Biochemist: What is the target, and where is the site?

Structural biologist: It is an archaeal prefoldin beta subunit, part of a molecular chaperone. The site covers a pair of strands and the helices beside them.

Biochemist: The target sequence is: MQKIPPNIQHEIQQFQQMEQQYQMVAAQKQKLSIELNETTLALQELEKEADIVYKSIGSILVKTDKEELKKELGEKKENLDVRLKTLERQEQRLLEKLKNMRAKIEQMLGSAGVQAG

Our starting design, a 63-residue minibinder, is: VYFFSSAPKGYQFGFIRNKKNKGWTMYMIRLGPDDEDVSPAEYERMYRERKKAFMEFIKKIEQ

Structural biologist: Every structure and effect on binding here is computed, not measured. We compare each design with the parent, the best one so far.

Biochemist: Binder M28 makes a backbone hydrogen bond to target E38. What does M28->K do to the interaction?

Structural biologist: It is predicted to loosen it. The lysine hardly reaches E38, and binder R50 loses its salt bridge to that glutamate. A positive charge near an acid apparently helps little unless the two can pair.

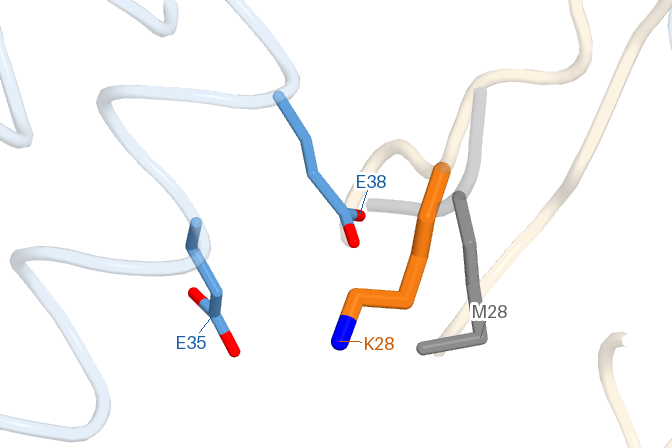
M28->K beside target E35 and E38, with the old side chain gray, the new one orange and target residues blue. Each close-up shows one of several predicted models, with close polar atoms joined by dashes; the description keeps to bonds found in a majority of the models.

Biochemist: Binder R17 pairs its backbone with target D51 and I52, forms a salt bridge to D51 and rests against I52. How does R17->V affect complex formation?

Structural biologist: Complex formation is predicted to be strongly disfavoured. Valine keeps the backbone bonds but loses both side-chain contacts, so arginine's charge and reach probably matter. We keep R17.

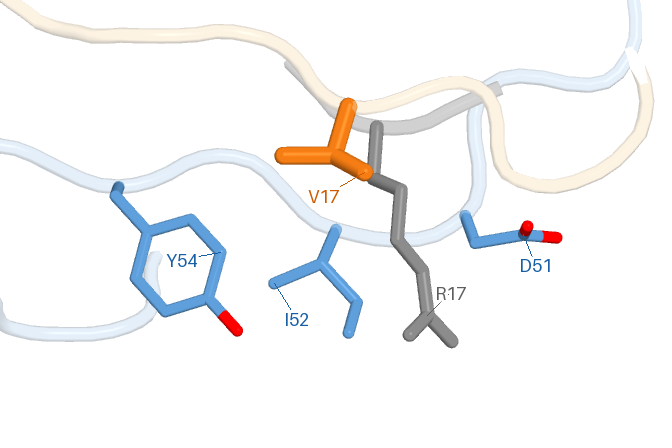
R17->V with target D51, I52 and Y54.

Biochemist: Binder A7, in a loop, grazes target S56 and G58. Does A7->E make the binder stickier?

Structural biologist: No, it is modelled as about equally sticky. Glutamate lies against G58 but finds no charged partner, which may be why it adds nothing.

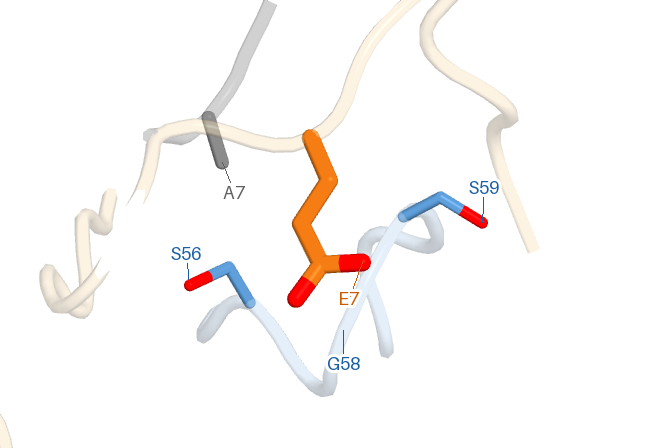
A7->E with target S56, G58 and S59.

Biochemist: Binder D35, another loop residue, just brushes target R83. Would D35->E outcompete the parent?

Structural biologist: Plausibly not; the predictions are evenly matched. The longer acid only skims target Q28 and R83, without forming a salt bridge.

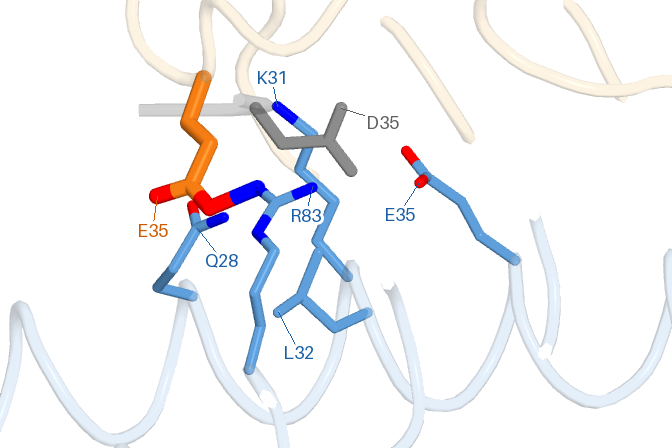
D35->E with target Q28, K31, L32, E35 and R83.

Biochemist: Binder Y2 touches target Y54 and pairs its backbone with L61. A7 has those faint loop contacts, and G14, in the first strand, scarcely meets target Y54 and K55. What does Y2->H + A7->K + G14->I do to binding strength?

Structural biologist: Predicted binding strength increases, and this becomes the parent. I14 packs against target L69 and L73, while H2 only brushes S59 and K7 has no stable contact. Isoleucine suits a strand and can cover hydrophobic surface that glycine cannot, so it is a plausible contributor, but no design separates the three.

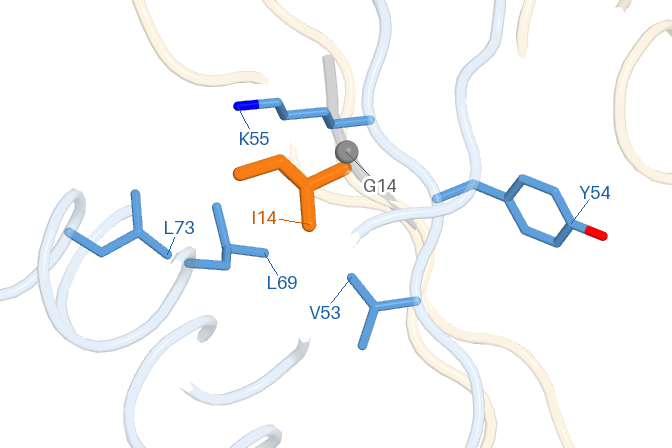
G14->I with target V53, Y54, K55, L69 and L73.

Biochemist: In this parent, binder Q12 lies against target K55 and hydrogen-bonds to the backbone of S56. What does Q12->M do to the interaction?

Structural biologist: It is predicted to tighten it, so M12 is carried forward. Methionine gives up the hydrogen bond but touches both K55 and I57. A flexible nonpolar chain probably suits the isoleucine and the lysine's hydrocarbon stem better than an amide does.

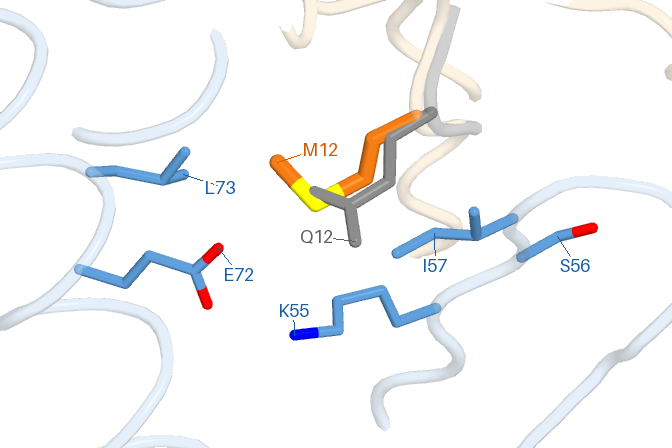
Q12->M with target K55, S56, I57, E72 and L73.

Biochemist: Binder F3, in the N-terminal loop, rests on target I60. What is the outlook for complex formation with F3->H?

Structural biologist: It is predicted to be unaffected. Histidine only grazes target S59 and I60, suggesting that the phenylalanine's contact is not essential.

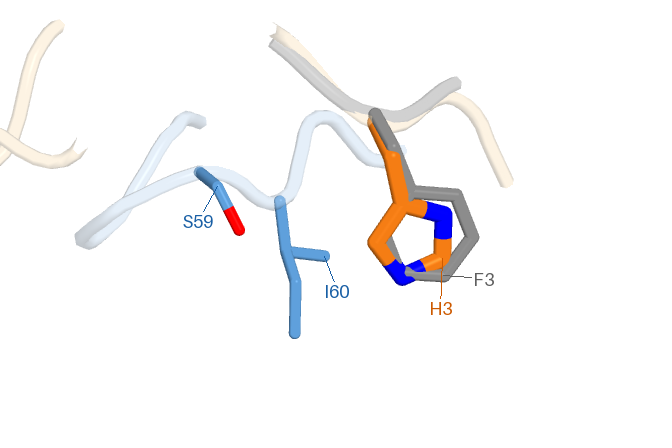
F3->H with target S59 and I60.

Biochemist: Three binder residues make only glancing contacts: V1 with target I60, L61 and V62; D34 with target Q28, K31, L32 and R83; and I61 with target Y54. Is V1->I + D34->P + I61->T stickier?

Structural biologist: No, about equally sticky in the model. P34 settles against target K31, I1 remains marginal and T61 has no lasting contact. These positions look peripheral, though opposing effects could cancel.

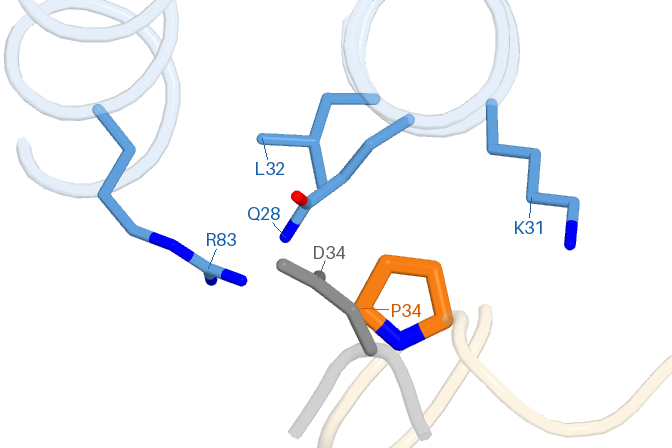
D34->P with target Q28, K31, L32 and R83.

Biochemist: Binder F15, in the first strand, pairs its backbone with target Y54 and packs against Y54 and L61. Binder T25 and I58 lightly touch target E45 and Y54, respectively. Would F15->V + T25->N + I58->W outcompete the parent?

Structural biologist: No, it is predicted to lose. N25 hydrogen-bonds to target E45, and W58 packs against I52 and Y54, but V15 retains only the backbone pairing. Losing the ring may outweigh those gains, although the substitutions are not separated.

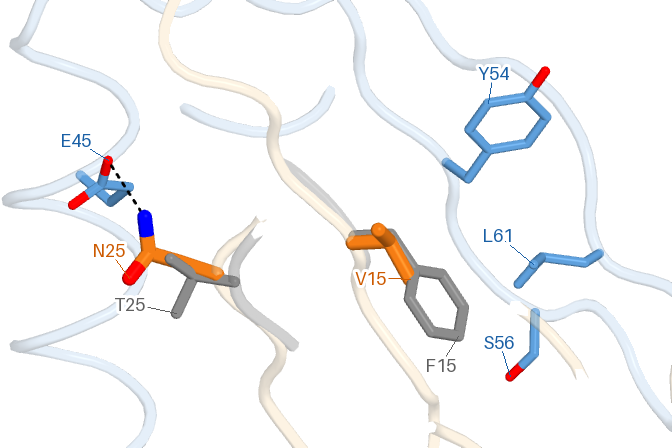
F15->V + T25->N with target E45, Y54, S56 and L61.

Biochemist: Binder Y27, in the second strand, lies along a target helix at E38, L41, A42 and E45. How does Y27->F affect binding strength?

Structural biologist: Predicted binding strength is unaffected. Phenylalanine touches the same residues, so the hydroxyl seems dispensable.

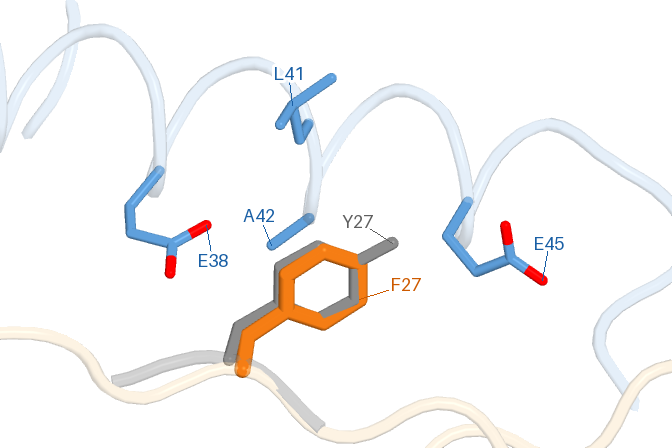
Y27->F with target E38, L41, A42 and E45.

Biochemist: F57, in the binder's helix, contacts target Y54 and L61. What does F57->L do to the interaction?

Structural biologist: Nothing notable; the modelled interaction holds. Leucine keeps L61, and binder I58 now packs against Y54, perhaps compensating for the missing ring.

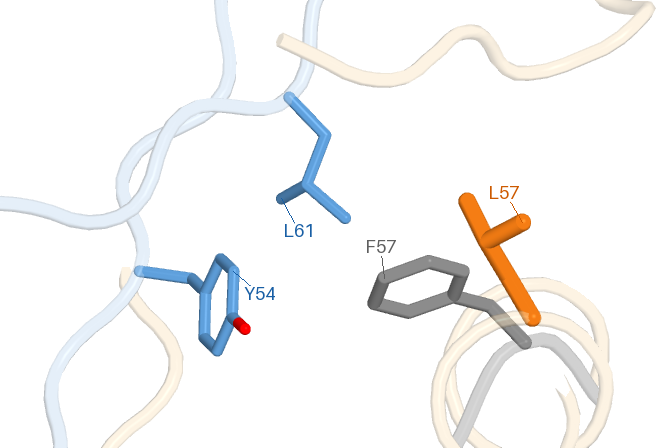
F57->L with target Y54 and L61.

Biochemist: Binder F3 rests on target I60, while F4 pairs its backbone with target S59 and packs against S59 and L61. Binder D37 forms a salt bridge with target K31. How does F3->W + F4->D + D37->K affect complex formation?

Structural biologist: It is predicted to be disfavoured, so the parent stays. W3 hardly meets I60, D4 and K37 have no stable contacts, and binder H2 loses its hold on target L61. An acid is a poor match for leucine, and lysine should repel K31, so either could contribute.

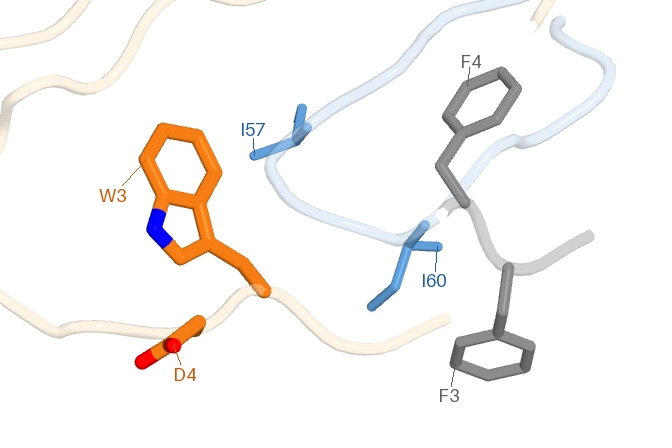
F3->W + F4->D with target I57 and I60, the old binder overlaid on the new pose.

Biochemist: Binder I16, in the first strand, packs against target E45, L46 and A50. Binder M28 has its backbone bond to target E38, and I58 brushes target Y54. Is I16->T + M28->L + I58->V stickier?

Structural biologist: No, it is predicted to be less sticky. T16 loses L46, L28 loses the bond to E38, and V58 has no steady contact. The smaller, polar threonine may suit that hydrophobic spot poorly, but both replacements of M28 also lose its bond, so the cause remains open.

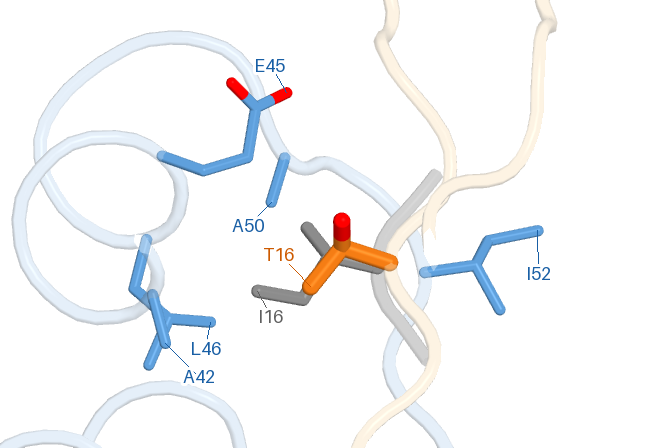
I16->T with target A42, E45, L46, A50 and I52.

Biochemist: Binder K19, in the loop between the strands, makes a backbone bond with target E49 and touches E49 and D51. Would K19->R outcompete the parent?

Structural biologist: Plausibly not; they are predicted to be evenly matched. Arginine keeps those contacts and adds a salt bridge to E49, which may be too exposed to water to gain much.

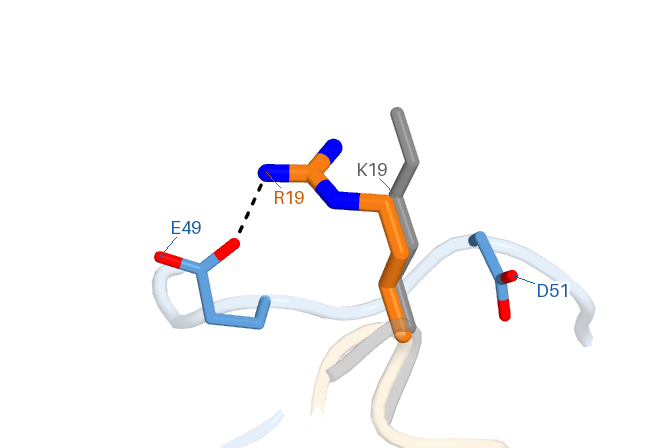
K19->R with target E49 and D51.

Biochemist: Binder M12 touches target K55 and I57, F13 pairs its backbone with target S56, and Y27 lies along the helix from E38 to E45. What does M12->Y + F13->Y + Y27->R do to binding strength?

Structural biologist: Predicted binding strength decreases. Y12 adds a hydrogen bond to target E72, Y13 packs against S56, and R27 forms a salt bridge with E38 while losing E45. Meanwhile, binder H2 and F4 lose their backbone bonds to target L61 and S59. That may outweigh the new contacts, but no single substitution can be blamed.

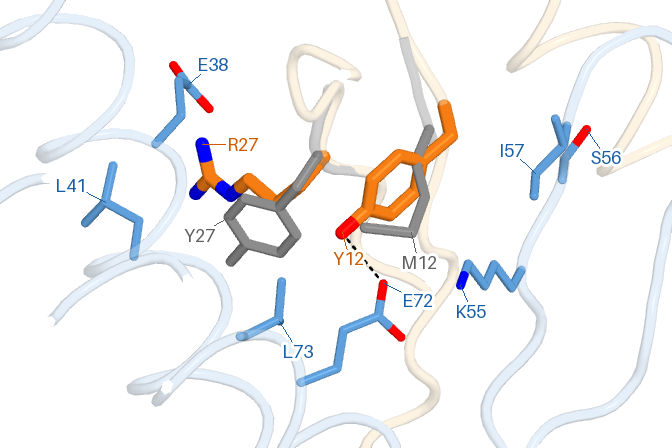
M12->Y + Y27->R with target E38, L41, K55, S56, I57, E72 and L73.

Biochemist: Binder F15 has its backbone paired with target Y54 and its ring against Y54 and L61. What does F15->R do to the interaction?

Structural biologist: It is predicted to loosen it greatly. The binder adopts a different pose, with R15 against target K48 and hydrogen-bonded to the backbone of E49. Together with the valine design, this suggests that the Y54 and L61 patch needs a large hydrophobic partner here.

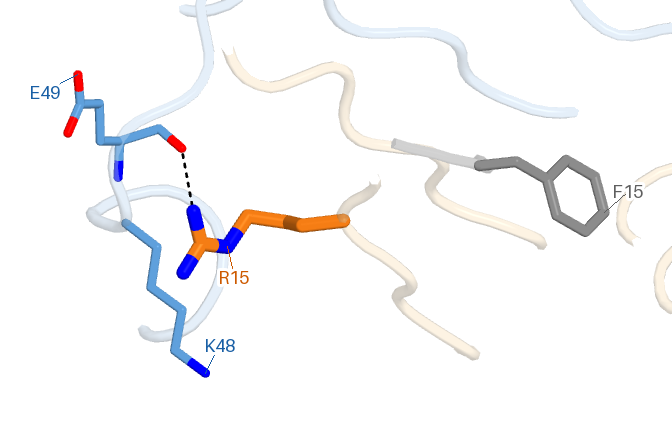
F15->R with target K48 and E49, the old binder overlaid on the new pose.

Biochemist: Binder K20, in the loop between the strands, leans on target E49. How does K20->Y affect complex formation?

Structural biologist: It is predicted to be unaffected. Tyrosine leans on E49 too, so the charge appears unnecessary.

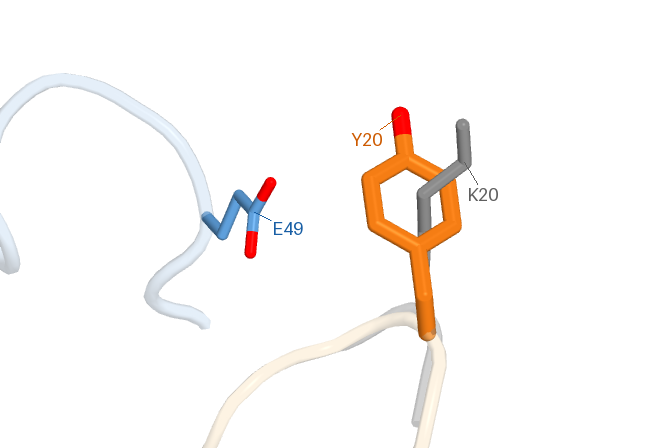
K20->Y with target E49.

Biochemist: Which design is best overall?

Structural biologist: The one carrying Y2->H + A7->K + Q12->M + G14->I. It has a confidently modelled interface and is predicted to bind far better than the start. Its sequence is: VHFFSSKPKGYMFIFIRNKKNKGWTMYMIRLGPDDEDVSPAEYERMYRERKKAFMEFIKKIEQ

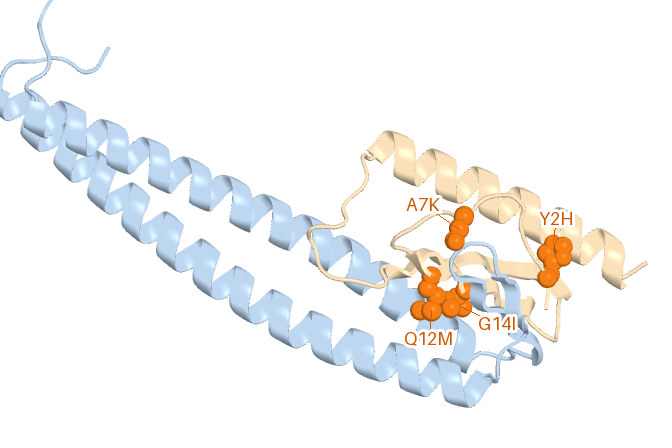
The final complex, with the target pale blue, the binder pale orange and side chains that differ from the start as orange spheres.

Biochemist: What does this target want from a binder?

Structural biologist: The predictions favour a strand that pairs with the target's backbone from D51 to S56. Along that binder strand, they favour flexible, nonpolar methionine at 12, a large hydrophobic ring at 15 and arginine at 17 to reach target D51. Isoleucines at 14 and 16, facing target L69 and L46, look useful, though neither is tested alone.

Around that core, they favour keeping binder M28, an aromatic ring at 27 and, less certainly, F4 and D37 along with the N-terminal backbone bonds. Binder positions 3, 7, 19, 20, 35 and 57 tolerate some change. They argue against a charge at 15, a short side chain at 17, and trading established packing or backbone pairing for extra polar contacts.